Minibinder design against the ribonuclease P protein component of Tibeticola

Target sequence: MHGPTRSASVGRLKTRAQFQQVLAAGVWVRSAHFALHRLDAAQGHALGAVVPKRWARRAVTRNAIRRQMLELGERALPLAPAGAYVLRLCAPFDPKVFESATSEPLRRAVRSELEALLRLALHRAAAAGGQPS

Starting binder sequence: MTPEQEKRLNDVEDYVREFLGHEEDIQFARGVARRLILAGMNDERIYRIIDDLIIEINRARLAQ

This is the structural model for those sequences.
Amino acid sequence: MHGPTRSASVGRLKTRAQFQQVLAAGVWVRSAHFALHRLDAAQGHALGAVVPKRWARRAVTRNAIRRQMLELGERALPLAPAGAYVLRLCAPFDPKVFESATSEPLRRAVRSELEALLRLALHRAAAAGGQPS
Amino acid sequence: MTPEQEKRLNDVEDYVREFLGHEEDIQFARGVARRLILAGMNDERIYRIIDDLIIEINRARLAQ
């Protein structure tokens, strides 16, 4: 059961085993730089973020991307099927285009792509004929 | 392998260590990457294959 506010209803994945279980479920929806994994559950929503060093070498960049993943995912996932979810960075943002680790263009690009990915996921779930109850 | 290919292979090993906890699994994934590098495959495609391999290895471990 989710609360009356969007931010209160999504738990966080905490352990390596929890992350591994959701990752092992495979990719549900993919974009140019992100993958969304989904492990179905009877009720509730939980979210984790994975930002490998290979795709974002500086810690400040990784932390900024992780924050956006969690903020946007927590907003969208209450509308998705009950389950545990992982957002994962799986490709680098071009350093020639995004020179600063925390530049406004990078932040905007990350936000825009994540919003589109999450919107696509919600539309795909609805199109599969299984409306969230 | 050229020095550049060797660096690419070492980068793959560093990457898989973020996801895999058993040395034998890490070395297996490294071996796959080595063959793909020597076959002339680019990194974008290699990392997609490696990501899928990581998923399958984790699946196998959870089944144990």
């Amino acid at each position: 059961m989710h609360g009356p506010t969007r931010s209160a209803s999504v738990g966080r994945l905490k352990t390596r085993a929890q992350f591994q279980q959701v990752l092992a479920a495979g990719v549900w929806v993919r974009s140019a730089h992100f993958a969304l994994h989904r492990l179905d559950a009877a009720q509730g929503h939980a979210l984790g973020a994975v930002v490998p060093k290979r795709w974002a070498r500086r810690a400040v960049t990784r932390n900024a991307i992780r924050r956006q993943m969690l903020e946007l995912g927590e907003r969208a996932l209450p509308l998705a099927p009950a389950g545990a979810y992982v957002l994962r960075l799986c490709a680098p943002f071009d350093p020639k285009v995004f020179e600063s680790a925390t530049s406004e263009p990078l932040r905007r690009a990350v936000r825009s792509e994540l919003e589109a990915l999450l919107r696509l996921a919600l539309h795909r779930a609805a199109a599969a004929g299984g409306q969230p109850s | 392998m050229t020095p550049e290919q060797e660096k690419r292979l070492n980068d793959v090993e560093d990457y898989v260590r973020e996801f895999l906890g058993h040395e034998e699994d890490i070395q297996f994934a490294r071996g796959v990457a080595r063959r793909l590098i020597l076959a002339g495959m680019n990194d974008e495609r290699i990392y997609r294959i490696i990501d899928d391999l990581i998923i399958e290895i984790n699946r196998a471990r959870l089944a144990q």

All structures and binding outcomes described here are computed predictions, not assay results.

1. Binder Leu20, in a loop, only grazes target Arg16. Would p.Leu20Met make a stronger or a weaker candidate than the starting sequence? Prediction: weaker, it seems. Methionine brushes target Arg16 and Gln20, and such light contacts do not explain the decline.

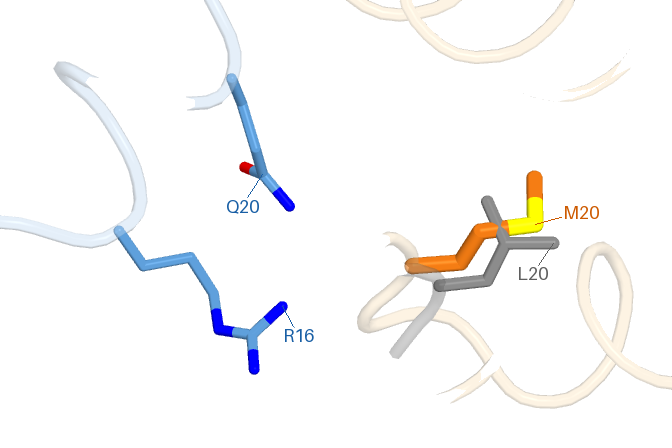
Binder p.Leu20Met near target Arg16 and Gln20, with the old side chain gray, the new one orange and target residues blue. Dashes in these pictures mark polar contacts in a single prediction; the text follows the consensus of the predictions, so the two can differ.

2. Binder Phe19, in helix 1, rests against target Leu23, Val50, Pro52 and Arg88. Is p.Phe19Glu expected to lose affinity? Prediction: yes, a great deal. The candidate cannot be placed reliably on the target, probably because a charged carboxylate is a poor substitute for a ring on this largely nonpolar patch.

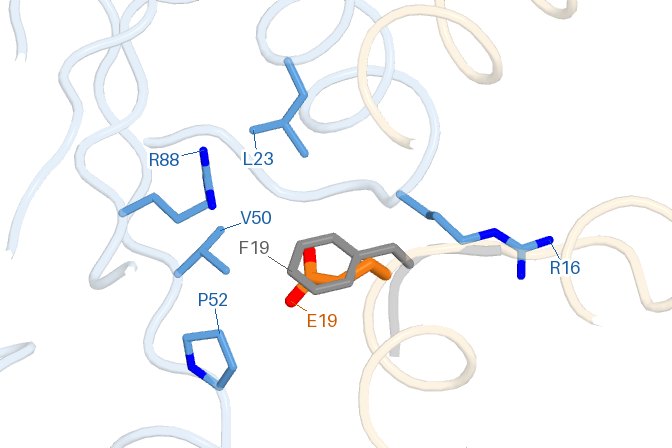
Binder p.Phe19Glu with target Leu23, Val50, Pro52 and Arg88.

3. Binder Arg59, in helix 3, lies against target Ala24 and hydrogen-bonds to its backbone. True or false: p.Arg59Leu changes modelled binding very little. Prediction: false; binding deteriorates sharply. No dependable binding position emerges. Leucine lacks arginine's reach, charge and hydrogen-bonding group, any of which may matter here.

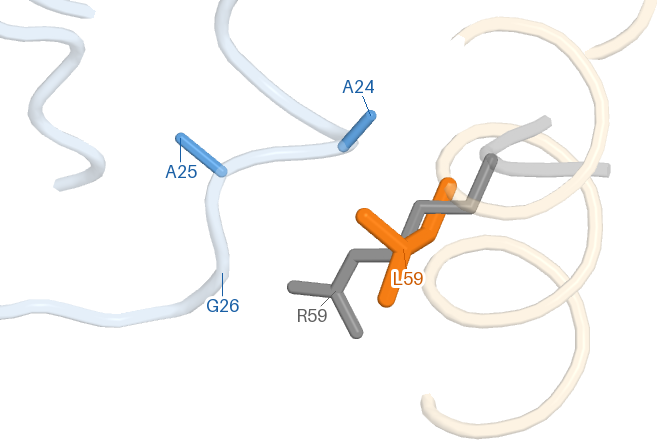
Binder p.Arg59Leu beside target Ala24, Ala25 and Gly26.

4. Binder Asp51, in helix 3, forms a salt bridge with Arg88 on a target strand. What is the net effect of p.Asp51Gly? Prediction: a large net loss in binding. The arrangement of the complex becomes uncertain. Glycine offers Arg88 no side chain and may also loosen the helix.

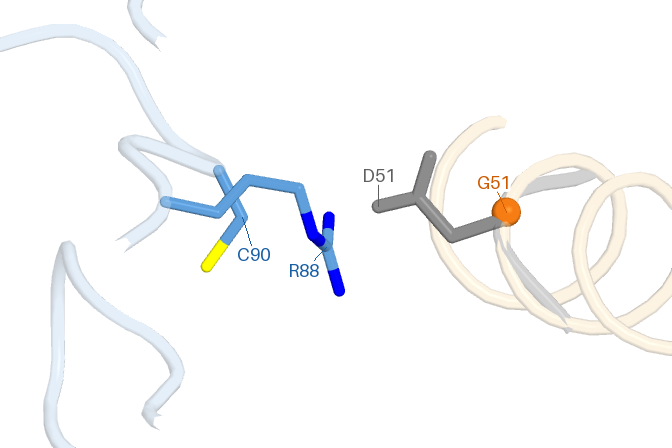
Binder p.Asp51Gly, overlaid on the parent's pose, with target Arg88 and Cys90.

5. Binder Tyr15, in helix 1, packs against target Pro52, Arg54 and Trp55. Can p.Tyr15Leu be regarded as beneficial for engaging the target? Prediction: no, it is highly detrimental. Leucine keeps Pro52 and Arg54 but loses Trp55. A broad aromatic ring probably covers this surface better than a smaller, branched side chain.

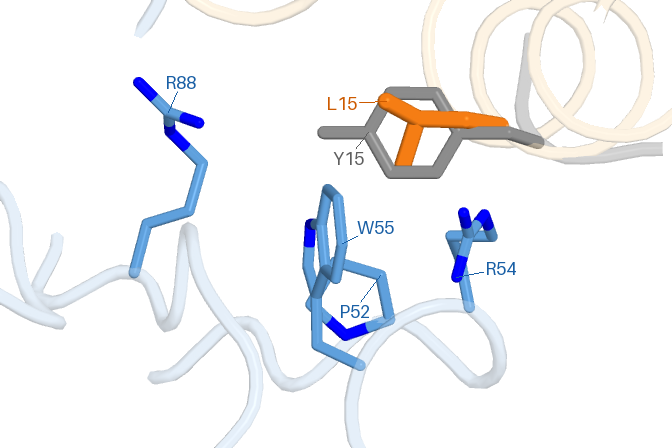
Binder p.Tyr15Leu with target Pro52, Arg54 and Trp55.

6. The replacement p.Asp51Glu lengthens the binder acid that pairs with target Arg88. Is this candidate stronger or weaker than the parent sequence? Prediction: weaker, it seems. Glutamate keeps that salt bridge and adds one to target Arg30, so the contacts alone do not account for the loss. Extra charge pairing may not repay the cost of holding a more flexible side chain still.

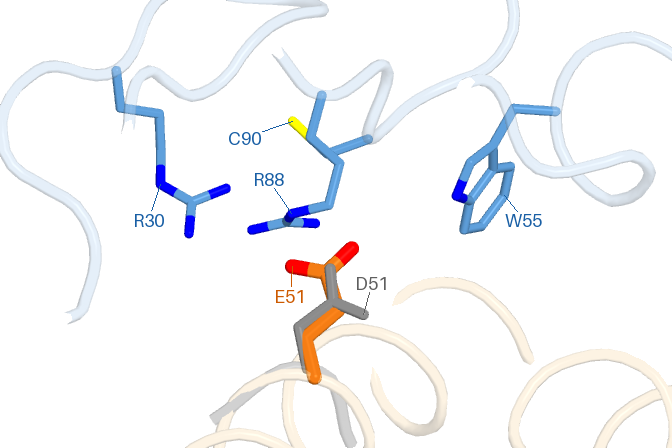
Binder p.Asp51Glu with target Arg30 and Arg88.

7. With p.Phe19His, an imidazole replaces the binder ring that meets target Leu23, Val50, Pro52 and Arg88. Does predicted affinity fall? Prediction: yes, steeply. No convincing complex forms. Histidine is aromatic but smaller and more polar, which suggests that the patch needs a nonpolar surface as well as a ring.

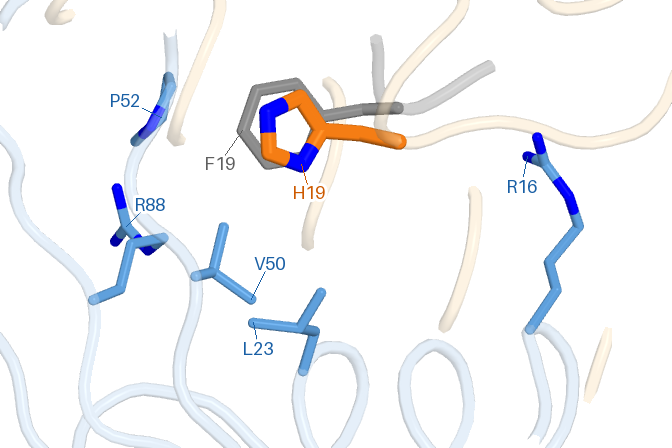
Binder p.Phe19His with target Leu23, Val50, Pro52 and Arg88.

8. Binder Arg48, in helix 3, has no lasting contact with the target. True or false: the charge reversal p.Arg48Glu changes modelled binding very little. Prediction: true. Glutamate also makes no consistent contact, which likely explains the tolerance, although binder Ile55 now meets target His37. The parent sequence keeps Arg48.

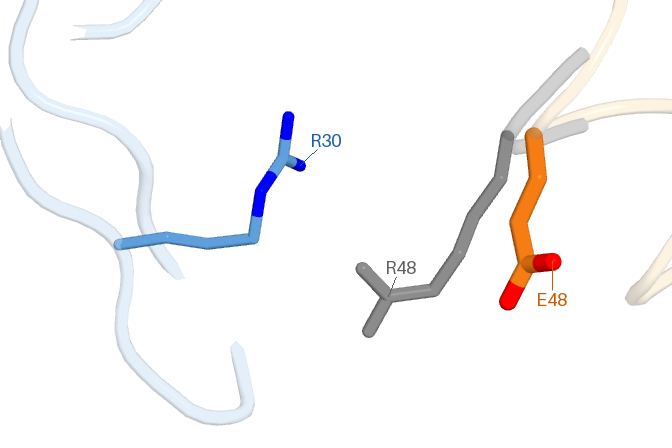
Binder p.Arg48Glu with target Arg30.

9. Binder Arg59 both packs on target Ala24 and bonds to its backbone. What is the net effect of p.Arg59Asn? Prediction: a large net loss in binding. Asparagine retains the hydrogen bond but not the packing, and binder Glu18 loses its bond to the backbone of target Lys53. A hydrogen bond alone appears insufficient at position 59.

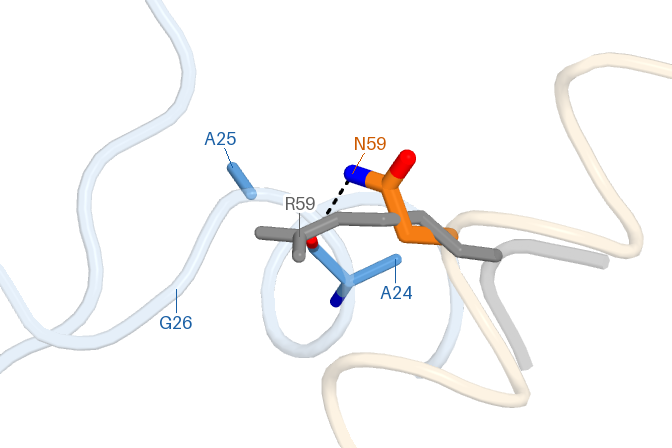
Binder p.Arg59Asn beside target Ala24, Ala25 and Gly26.

10. The replacement p.Phe19Tyr adds a hydroxyl to the binder ring seated among target Leu23, Val50, Pro52 and Arg88. Can it be regarded as beneficial? Prediction: no, it is severely detrimental. The binder finds no reliable position. The hydroxyl may be crowded or lack a partner; like glutamate and histidine, tyrosine brings polarity to a site that seems to reject it.

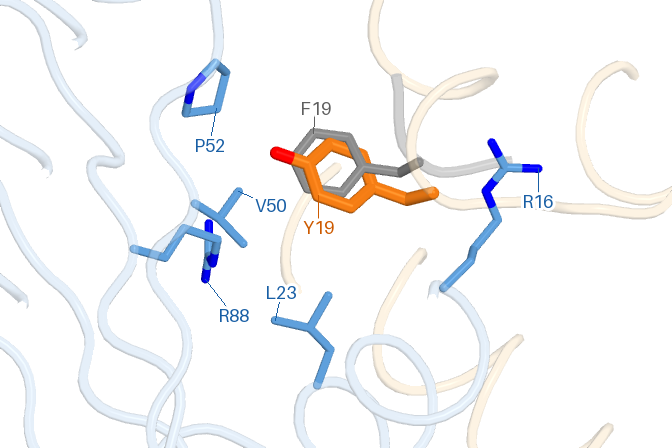
Binder p.Phe19Tyr with target Leu23, Val50, Pro52 and Arg88.

11. Binder Asn58, in helix 3, touches target Ala24. Would p.Asn58Ile make a stronger or a weaker candidate? Prediction: stronger, it seems. Isoleucine packs against Gln20 and Leu23 on the same target helix, and the backbone of binder Phe19 gains a hydrogen bond to target Arg16. A hydrophobic side chain probably suits Leu23 better than an amide does. This candidate becomes the parent sequence.

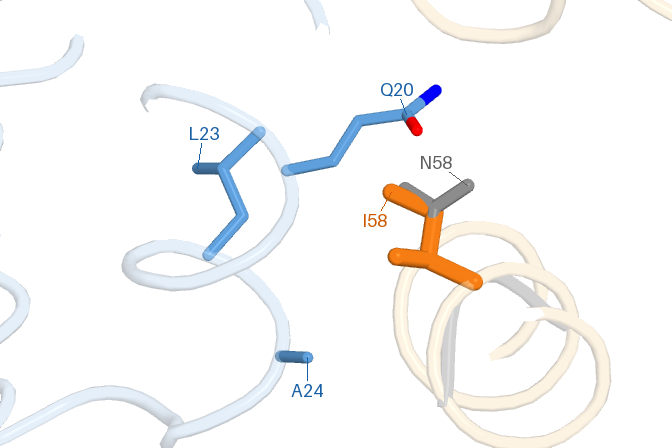
Binder p.Asn58Ile with target Gln20, Leu23 and Ala24.

12. Binder Asp14, in helix 1, makes no persistent target contact. Is p.Asp14Glu expected to lose affinity? Prediction: no, affinity is preserved. The longer acid just reaches target Lys53, apparently too lightly to matter. The replacement is not carried forward.

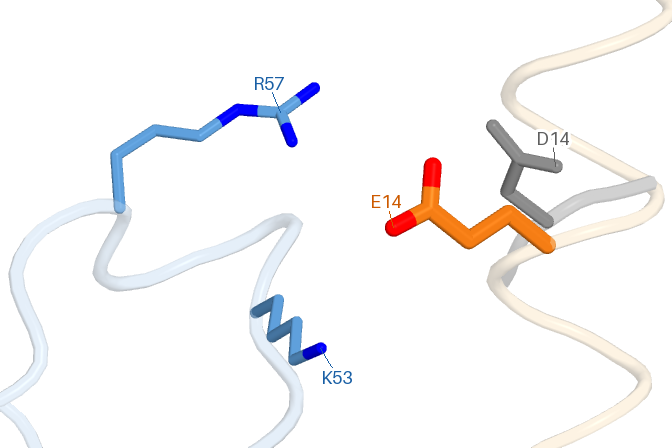
Binder p.Asp14Glu with target Lys53 and Arg57.

13. Binder Asp51 still forms its salt bridge with target Arg88. True or false: p.Asp51Tyr changes modelled binding very little. Prediction: false; binding improves. Tyrosine both hydrogen-bonds to Arg88 and packs against it, and binder Ile55 gains contact with target Leu23. The gain comes even though binder Tyr15 loses its packing and hydrogen bond with target Trp55, and Phe19 its backbone bond to target Arg16. An aromatic face probably serves Arg88 better than either acid or glycine. The parent sequence now carries Tyr51 and Ile58.

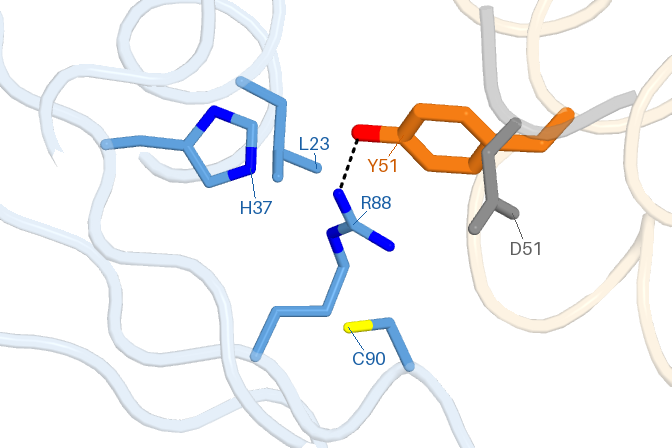
Binder p.Asp51Tyr with target Leu23, His37 and Arg88.

14. The replacement p.Arg59Ile puts a branched hydrocarbon where binder arginine touches target Ala24 and bonds to its backbone. What is the net effect? Prediction: a large net loss in binding. As with leucine, no trustworthy complex is found. Hydrophobic bulk apparently cannot stand in for the long side chain and its polar tip.

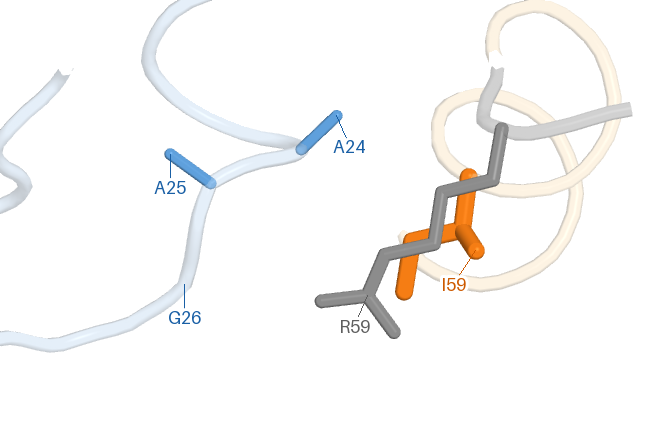
Binder p.Arg59Ile beside target Ala24, Ala25 and Gly26.

15. Binder Gly21, in a loop, lightly brushes target Arg16 and Gln20. Can p.Gly21Asn be regarded as beneficial? Prediction: no, it is inconsequential. Asparagine hydrogen-bonds to Arg16, but a bond at the interface's edge may do little more than replace one to water. The parent sequence keeps Gly21.

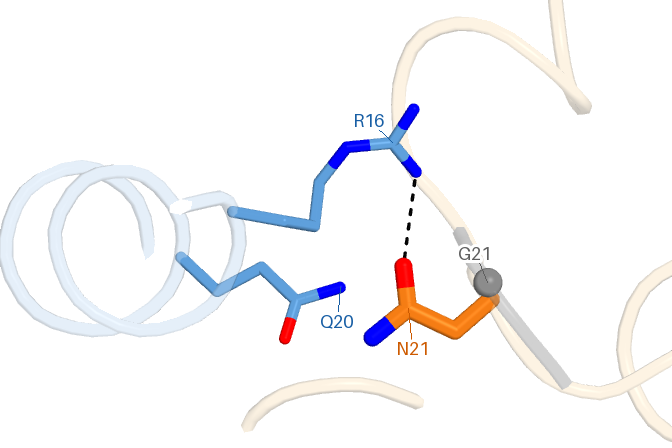
Binder p.Gly21Asn with target Arg16 and Gln20.

16. With p.Arg59Pro, proline replaces the binder arginine that packs on and hydrogen-bonds to target Ala24. Is the candidate stronger or weaker? Prediction: much weaker, it seems. Proline still touches Ala24, but the hydrogen bond is gone and helix 3 may be distorted. Together with the asparagine result, this suggests that position 59 needs packing and bonding at once.

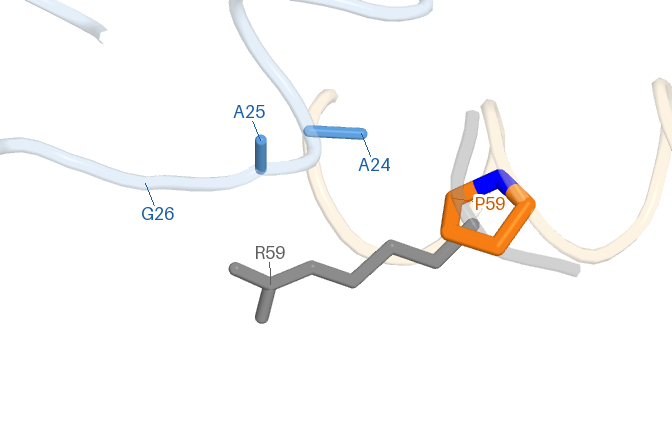
Binder p.Arg59Pro beside target Ala24, Ala25 and Gly26.

17. Binder Tyr51 lies against target Arg88 and hydrogen-bonds to it. Does p.Tyr51Trp lose predicted affinity? Prediction: no, affinity is preserved. Tryptophan gives up the hydrogen bond but packs on both Arg88 and target Leu23, suggesting that aromatic packing matters more than this particular bond. Tyr51 stays in the parent sequence.

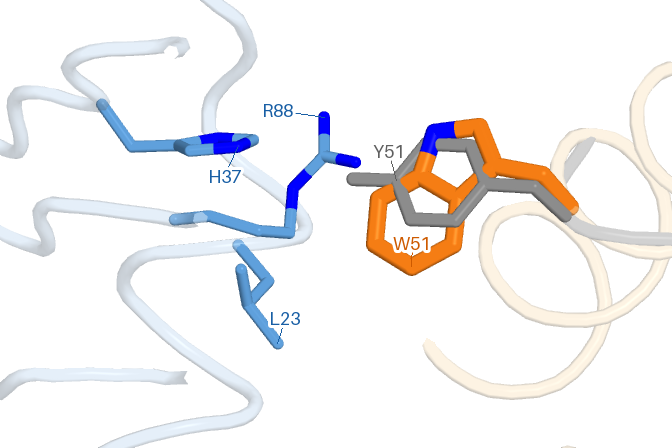
Binder p.Tyr51Trp with target Leu23, His37 and Arg88.

The best design overall combines p.Asn58Ile and p.Asp51Tyr. It is predicted to bind far better than the starting sequence, with a confidently modelled interface.

Final binder sequence: MTPEQEKRLNDVEDYVREFLGHEEDIQFARGVARRLILAGMNDERIYRIIYDLIIEIIRARLAQ

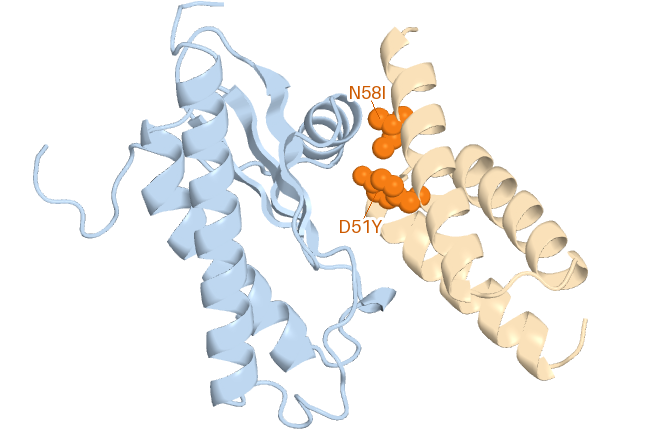
The final complex, with the target pale blue, the binder pale orange and the replaced side chains, Tyr51 and Ile58, as orange spheres.

What does this target want from a binder? The predictions favor an interface carried by helices 1 and 3. In helix 1, they favor phenylalanine at 19 against target Leu23, Val50, Pro52 and Arg88, and tyrosine at 15 against target Pro52 and Arg54. In helix 3, they favor tyrosine or tryptophan at 51 against target Arg88, hydrophobic isoleucine at 58 against the target helix around Gln20, and arginine at 59 to both touch target Ala24 and bond to its backbone. Binder Glu18, Tyr47, Ile55 and Leu62 also contact the target, but their importance is untested.

The predictions argue against polar groups at binder position 19, even one hydroxyl, and against leucine at 15, methionine at 20, glycine or glutamate at 51, and leucine, isoleucine, asparagine or proline at 59. The replacements tried at 14, 21 and 48 make little difference. Although the target presents many basic residues, the computed gains come with closer packing, while added acids bring none.